The target was a nuclease A inhibitor-like protein from Oscillatoriales.

Target sequence: MNPINTPLTEQLAELTNRLFWLSESEFPFQVIIWDTDRVTIEQLLKLTYHPPNTPVQTLTIHEFFAPALEGLGSFSYLLDQALIGRYRILYNYLTYYLDNIKVYRVGTHPIYIYIMGITRDENLAGIATQIIETIPQSSRIHPQ

Starting binder sequence: GVEVYAEYKDGVLYLRVITDEGIKDMSIDLSSDSPFEQIFDVMEYAVSVGADVADEISLYRFQAMDQYLAEQ

In silico complex, binder last:
């Protein structure tokens, strides 16, 4: 294993320590590294212990992080705006050290999030979290 | 407003943030094995005053790490 992968996983753990992704609930992050350089959707579901017919959506890392970086949605109620800085540092780390990053949204309730890219040693690595969306977006009503 | 002056030297990022309330001098040892507590403390202050320093901190942190690896 290349030393960068070992320092990267420790650095990601430090970057995500006591950091939560905000949705209708809060979830911590887990650091992941796999001994492969690519996955199909089928392989992703097996590696993450989801049924093979589980719905999967793919996003870019920018699409996923944008609410946190811009203070939108659940992040607009973030009382500790210092955390916006941490999301930016995390985003910068992921985009600098990982190639071909994909964000997988797996399932519907909860939605399991896998932010995965390819390290310089050609391993899939990244971070995982969960989100809750209890009201379909088309039926959501904003309070006045 | 807010003015930010930065100097990176010998692995340390020096920041001077000038606001209507005064001047705050800070530094981060970006060549450290674990600079993250310092990074988070600086980011907490910077966000509180509207100073945009995250990309500059990241740039020099990545530069420090890449230099370390080249010297191995």
């Amino acid at each position: 294993m290349n030393p960068i992968n070992t320092p990267l996983t420790e650095q990601l753990a430090e970057l995500t320590n006591r950091l939560f992704w905000l949705s209708e609930s809060e979830f911590p992050f887990q650091v992941i590294i796999w001994d492969t350089d690519r996955v199909t959707i089928e392989q992703l579901l097996k590696l993450t212990y989801h049924p093979p017919n589980t719905p999967v959506q793919t996003l870019t890392i920018h699409e996923f992080f944008a609410p946190a970086l811009e203070g939108l949605g659940s992040f607009s109620y973030l009382l500790d705006q210092a955390l916006i800085g941490r999301y930016r540092i995390l985003y910068n780390y992921l985009t600098y050290y990982l190639d071909n990053i994909k964000v997988y949204r797996v399932g519907t309730h909860p939605i399991y999030i896998y932010i995965m890219g390819i390290t310089r040693d050609e391993n899939l690595a990244g971070i995982a979290t969960q989100i809750i969306e209890t009201i379909p977006q088309s039926s959501r009503i904003h309070p006045q | 407003g807010v003015e930010v002056y930065a100097e990176y030297k010998d692995g340390v990022l020096y920041l001077r943030v000038i606001t209507d309330e005064g001047i705050k001098d800070m530094s981060i040892d970006l060549s450290s094995d674990s600079p993250f507590e310092q990074i988070f403390d600086v980011m907490e202050y910077a966000v509180s005053v509207g100073a945009d320093v995250a990309d500059e901190i990241s740039l020099y942190r990545f530069q420090a790490m890449d230099q370390y690896l080249a010297e191995q």

All structures and outcomes described here were computed, and none has been tested by experiment.

The first step was Val47→Leu, in the binder's first helix, and the parent sequence was predicted to remain the better binder. Valine had rested against the target's Gln81, and leucine reached Ile84 as well. The added contact brought no benefit, perhaps because the site suited a compact side chain.

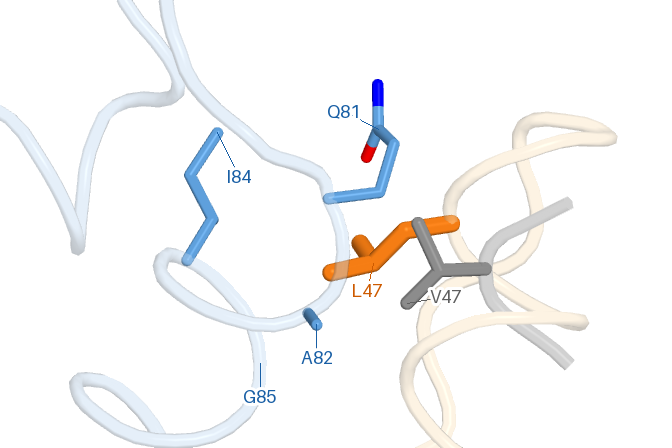
Val47→Leu beside target Gln81, Ala82, Ile84 and Gly85, with the old side chain gray, the new one orange and target residues blue. These views use one predicted model apiece and draw its polar contacts as dashes; the discussion ignores those that don't recur across predictions.

All told, the next edit, Met65→Gln in the second helix, greatly weakened predicted binding. Methionine had only grazed the target's Gln11 and Tyr97. Glutamine settled against Tyr97, but binder Ile39 lost target Ile89 and binder Arg61 lost target Tyr93, suggesting that the polar amide disturbed the surrounding fit.

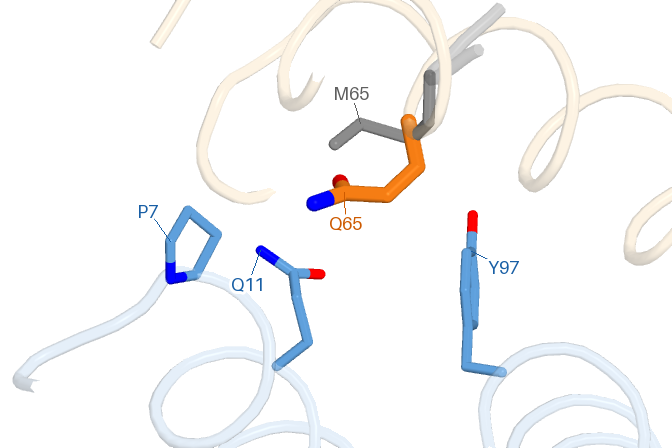
Met65→Gln with target Pro7, Gln11 and Tyr97.

The Val47→Glu variant was predicted to associate far less readily than the parent sequence. Glutamate touched target Ala82 as well as Gln81, while binder Glu44 lost Ala82 and binder Ile39 lost target Ile89. A longer, charged side chain may have been hard to accommodate against this helix.

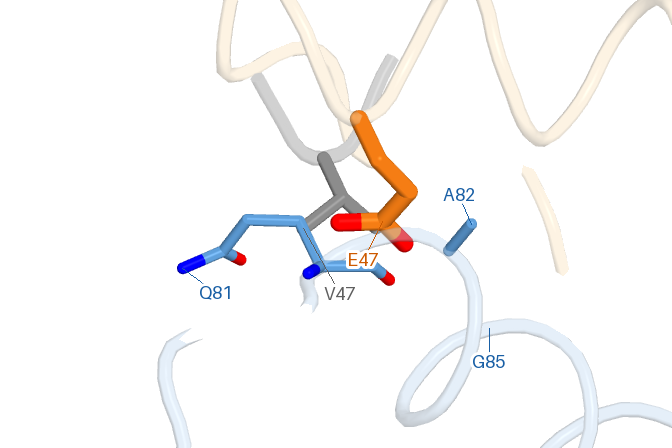
Val47→Glu near target Gln81, Ala82 and Gly85.

With Ser58→Ala in place, the design was expected to fall far behind the parent sequence as a binder. Serine, in the second helix, had lain against target Asn92 and hydrogen-bonded to it. Alanine lacked the necessary hydroxyl, and no reliable binding arrangement emerged.

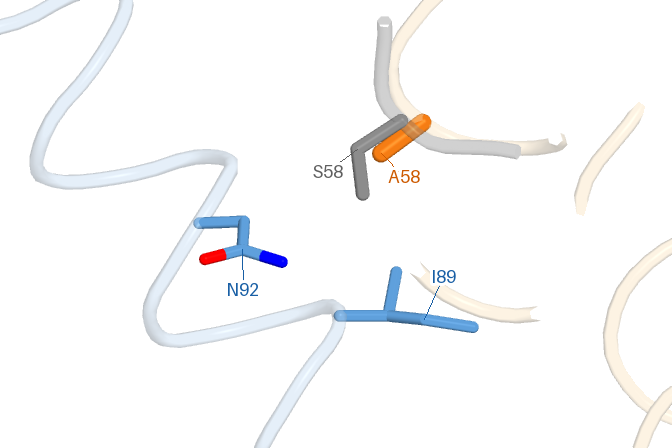
Ser58→Ala with target Ile89 and Asn92.

Overall, Ser58→Leu also made modelled binding much weaker. Leucine offered more nonpolar surface but no hydrogen bond to target Asn92, and the binder's placement was again uncertain. The common loss with a smaller and a larger replacement pointed to the hydroxyl as the useful feature.

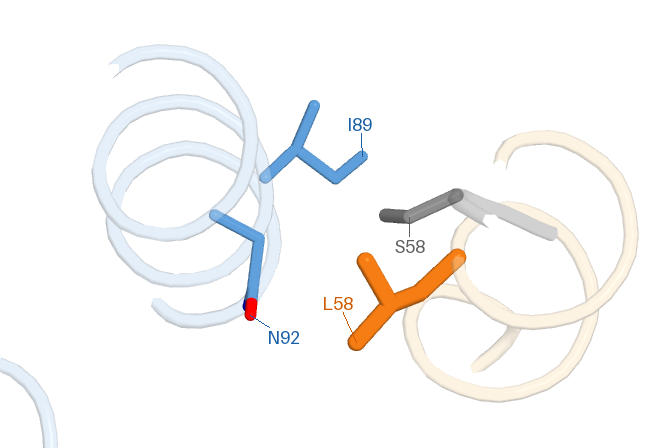
Ser58→Leu beside target Ile89 and Asn92.

The Asp66→Ser variant was computed to associate much less readily. From the second helix, aspartate had touched and hydrogen-bonded to target Tyr96 and formed a salt bridge with target Arg120. Short, neutral serine could not supply that charge pairing, which may explain why no dependable complex was found.

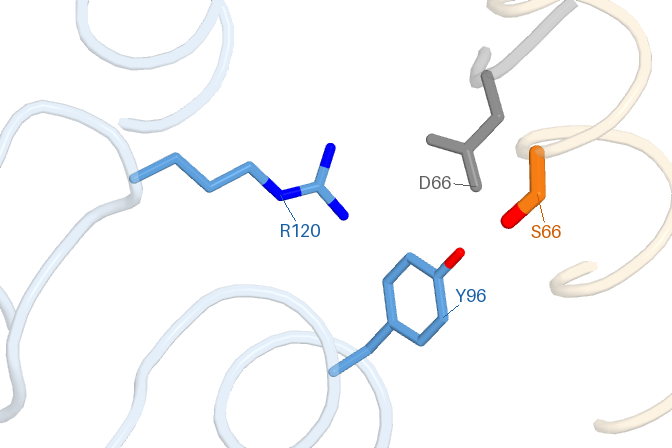
Asp66→Ser, laid onto the earlier design's pose, with target Tyr96 and Arg120.

Making the edit Asp55→Glu left the parent sequence by far the better predicted binder. Both acids, on the second helix, formed a salt bridge with target Arg88 and a hydrogen bond with Asn92. However, binder Ile39 and Met43 lost target Ile89, and binder Asp66 lost its packing on target Tyr96. Keeping the polar bonds with one extra methylene seemed to come at the expense of packing elsewhere.

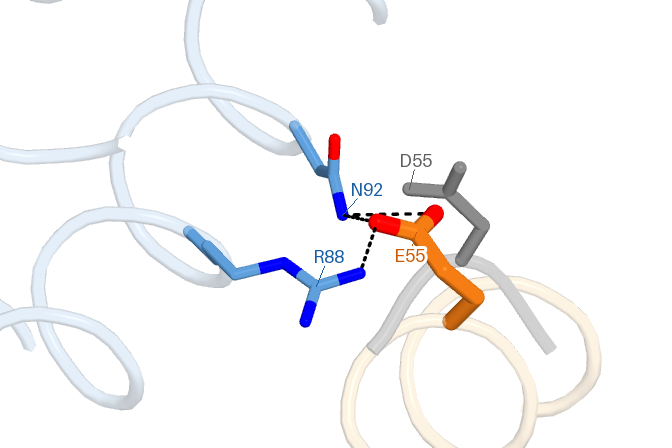
Asp55→Glu with target Arg88 and Asn92.

On balance, Phe62→Met sharply reduced predicted binding. The ring, on the second helix, had sat among target Asn92, Tyr93, Tyr96 and Tyr97. Methionine kept the tyrosines and made a backbone hydrogen bond to Tyr97, but let go of Asn92. Binder Phe36, Phe40 and Glu44 each lost a contact too, so the cost may have lain in how this particular interface readjusted.

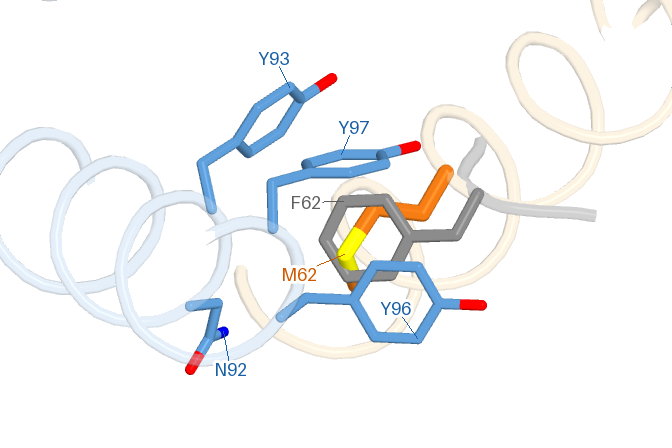
Phe62→Met among target Asn92, Tyr93, Tyr96 and Tyr97.

The Phe62→Tyr variant was expected to associate far less readily than the parent sequence. It could not be placed on the target with confidence. The only addition was a hydroxyl, which may have found neither room nor a partner among the target's tyrosines.

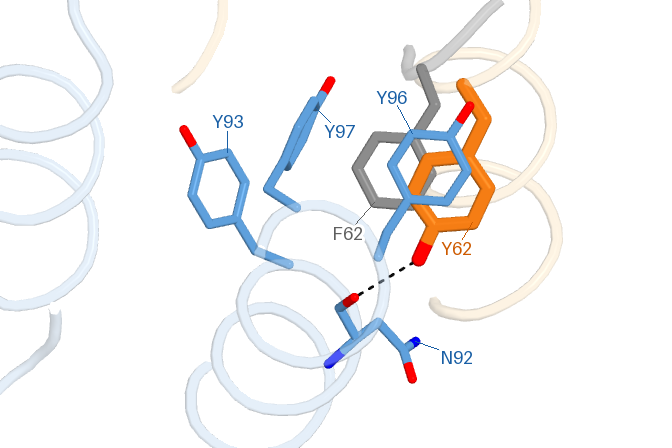
Phe62→Tyr with target Asn92, Tyr93, Tyr96 and Tyr97.

With Phe62→His, the parent sequence again kept a wide lead in predicted binding. The smaller, more polar ring gave no trustworthy complex. Aromatic character alone was apparently insufficient for the target's tyrosine cluster, which seemed to prefer a nonpolar occupant.

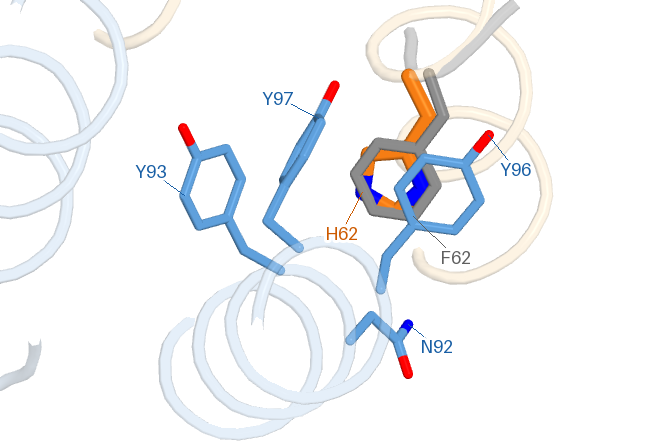
Phe62→His beside target Asn92, Tyr93, Tyr96 and Tyr97.

Taken as a whole, Phe36→Trp made computed binding far weaker. Phenylalanine, in the first helix, had contacted target Gln11, Glu14, Leu15 and Tyr93. Tryptophan kept Glu14 and Leu15 but exchanged the other two for Ile89. Binder Ile39 lost that same Ile89 and binder Arg61 lost target Tyr93, as though the larger ring had crowded its neighbours.

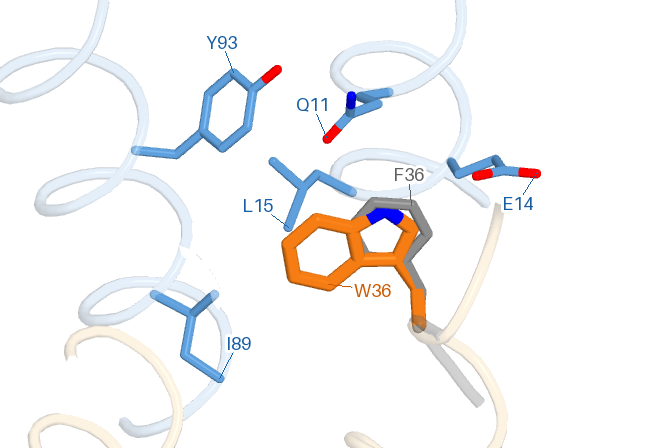
Phe36→Trp with target Gln11, Glu14, Leu15, Ile89 and Tyr93.

The Leu69→Glu variant was predicted to associate much less readily. Leucine, late in the second helix, had only brushed target Arg120. Although an acid might in principle have paired with that arginine, the model found no convincing placement for the binder. The slight original contact did not explain so large a loss.

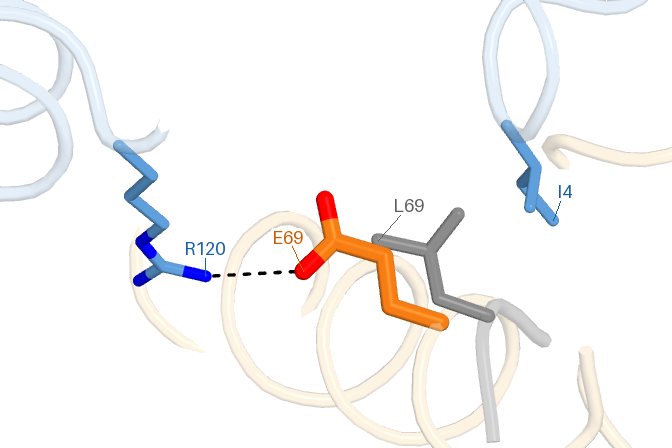
Leu69→Glu near target Ile4 and Arg120.

With Ile39→Trp, in the first helix, the design was predicted to outperform the parent sequence. Isoleucine had touched only target Ile89, whereas tryptophan spanned Leu15 and Ile89. The binder shifted, and its Phe40, Met43 and Glu44 gained contacts with target Ile89, Arg88 and Gln81, respectively. Binder Ser34 and Arg61 gave up hydrogen bonds to target Glu14 and Gln11, and binder Phe36 left target Tyr93. Fuller coverage of the nonpolar patch probably outweighed these losses. This variant became the parent sequence.

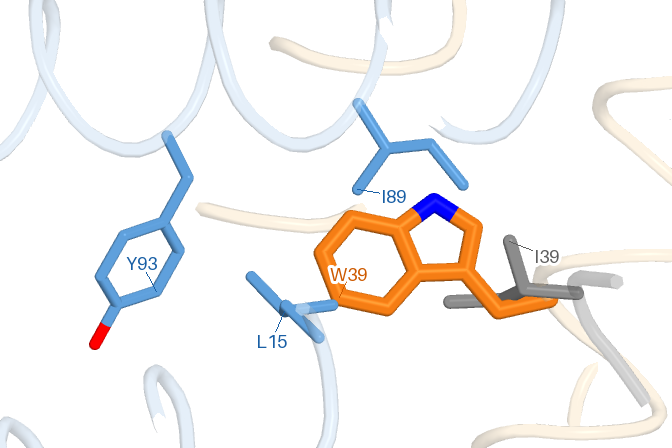
Ile39→Trp with target Leu15, Ile89 and Tyr93.

All told, Phe62→Met on this new parent left predicted binding about the same, and the edit was not kept. Methionine held target Asn92, Tyr96 and Tyr97 but lost Tyr93, which binder Trp39 now touched, while binder Asp66 gained packing on target Tyr96. Tryptophan may have compensated for the missing ring, making a previously costly edit tolerable.

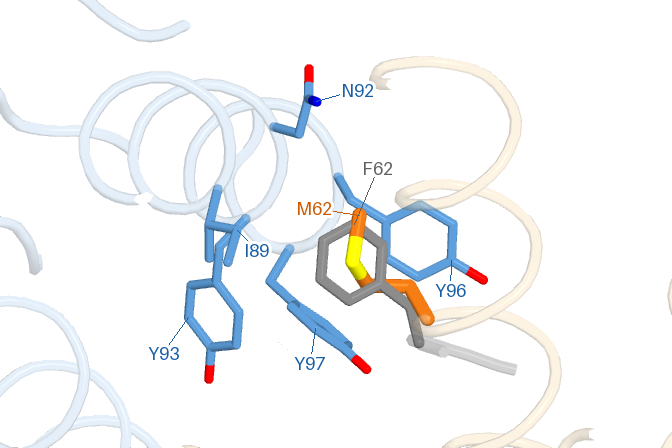
Phe62→Met among target Ile89, Asn92, Tyr93, Tyr96 and Tyr97.

The Val47→Glu variant, revisited alongside Trp39, was computed to associate far less readily than the parent sequence. Valine by now lay against target Gln81, Ile84, Gly85 and Arg88. Glutamate kept all of these and added a salt bridge to Arg88, which perhaps could not repay the cost of partly burying a charge.

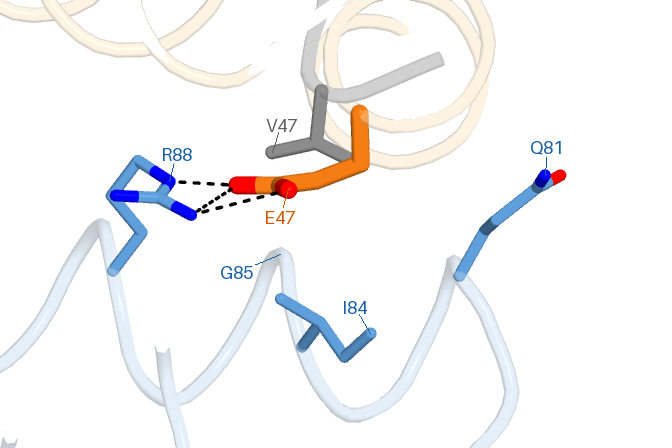
Val47→Glu with target Gln81, Ile84, Gly85 and Arg88.

After Asp66→Tyr, the parent sequence remained much the stronger binder in the prediction. Aspartate had been hydrogen-bonded to target Tyr96 and Tyr97, and the variant yielded no reliable complex. A bulky, neutral ring presumably could not stand in for a compact carboxylate.

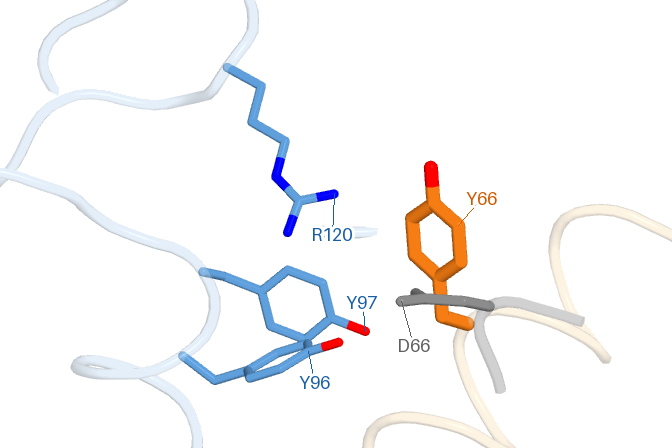
Asp66→Tyr beside target Tyr96, Tyr97 and Arg120.

Overall, Arg61→Ile, in the second helix, strengthened predicted binding. Arginine had by then been only skimming target Gln11, and isoleucine made similarly faint contact with target Ile89. The new packing lay elsewhere, as binder Pro35, Phe36 and Trp39 all met target Ile4. Removing a long, charged side chain may have let the target's N-terminal segment settle against them. This edit was carried into the parent sequence.

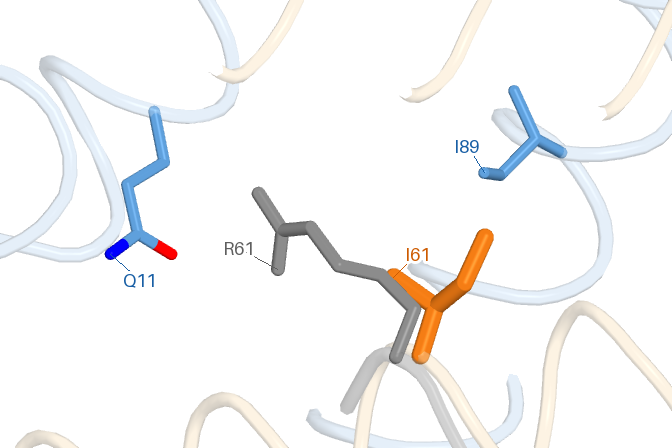
Arg61→Ile with target Gln11 and Ile89.

The Asp66→Asn variant was expected to associate far less readily. In this parent, aspartate touched target Tyr97, hydrogen-bonded to both Tyr96 and Tyr97, and formed a salt bridge with Arg120. Asparagine had nearly the same shape but no charge, and its placement was unresolved. Together with the serine and tyrosine results, this implicated the carboxylate itself.

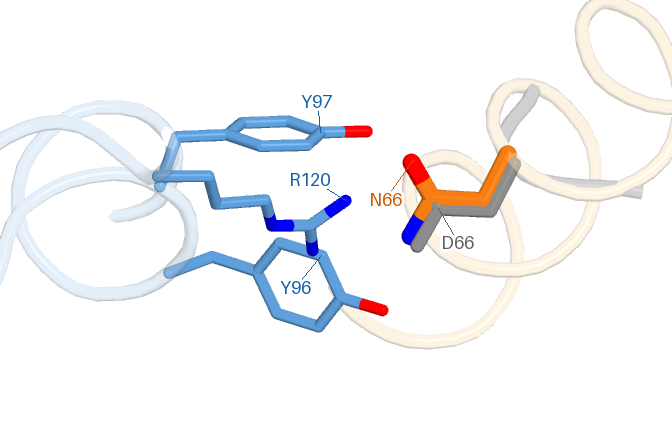
Asp66→Asn, laid onto the earlier design's pose, with target Tyr96, Tyr97 and Arg120.

The best design combined Ile39→Trp and Arg61→Ile. It was predicted to bind far better than the starting design, through a confidently modelled interface.

Final binder sequence: GVEVYAEYKDGVLYLRVITDEGIKDMSIDLSSDSPFEQWFDVMEYAVSVGADVADEISLYIFQAMDQYLAEQ

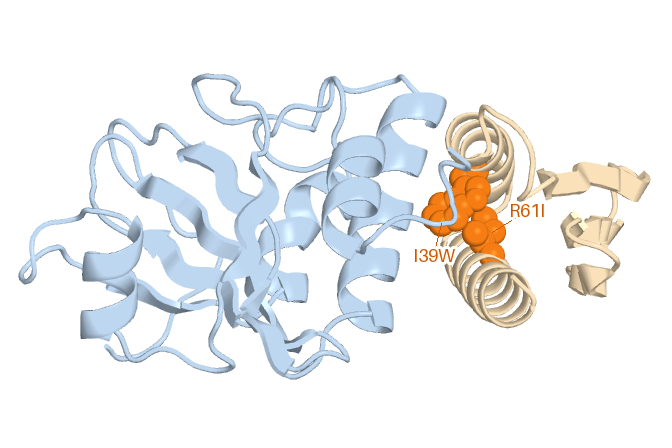
The final complex, with the target pale blue, the binder pale orange and side chains that differ from the start as orange spheres.

For this target, the predictions favored a nonpolar centre bordered by closely fitted polar groups. On the binder's first helix, they favored tryptophan at 39 and phenylalanine at 36 over the target's Leu15 and Ile4, with the tryptophan also covering Ile89. Compact valine suited position 47, against target Gln81 to Arg88. Binder Phe40 and Met43 added packing around target Ile89, though neither was varied.

On the second helix, they favored aspartate at 55 for target Arg88 and Asn92, serine at 58 for Asn92, and aspartate at 66 for target Tyr96, Tyr97 and Arg120. Phenylalanine suited position 62 among the target's tyrosines, with methionine an equal only once Trp39 was present. Isoleucine was preferred to arginine at 61, and binder Met65 and Leu69 were worth keeping, since both came to lie against target Ile4.

The predictions disfavored extra bulk at binder positions 36 and 47, a longer acid at 55, loss of the hydroxyl at 58 or the charge at 66, and the polar replacements tried at 47, 62, 65 and 69. An added contact, even a salt bridge, did not by itself improve modelled binding; both gains came with broader packing across the interface.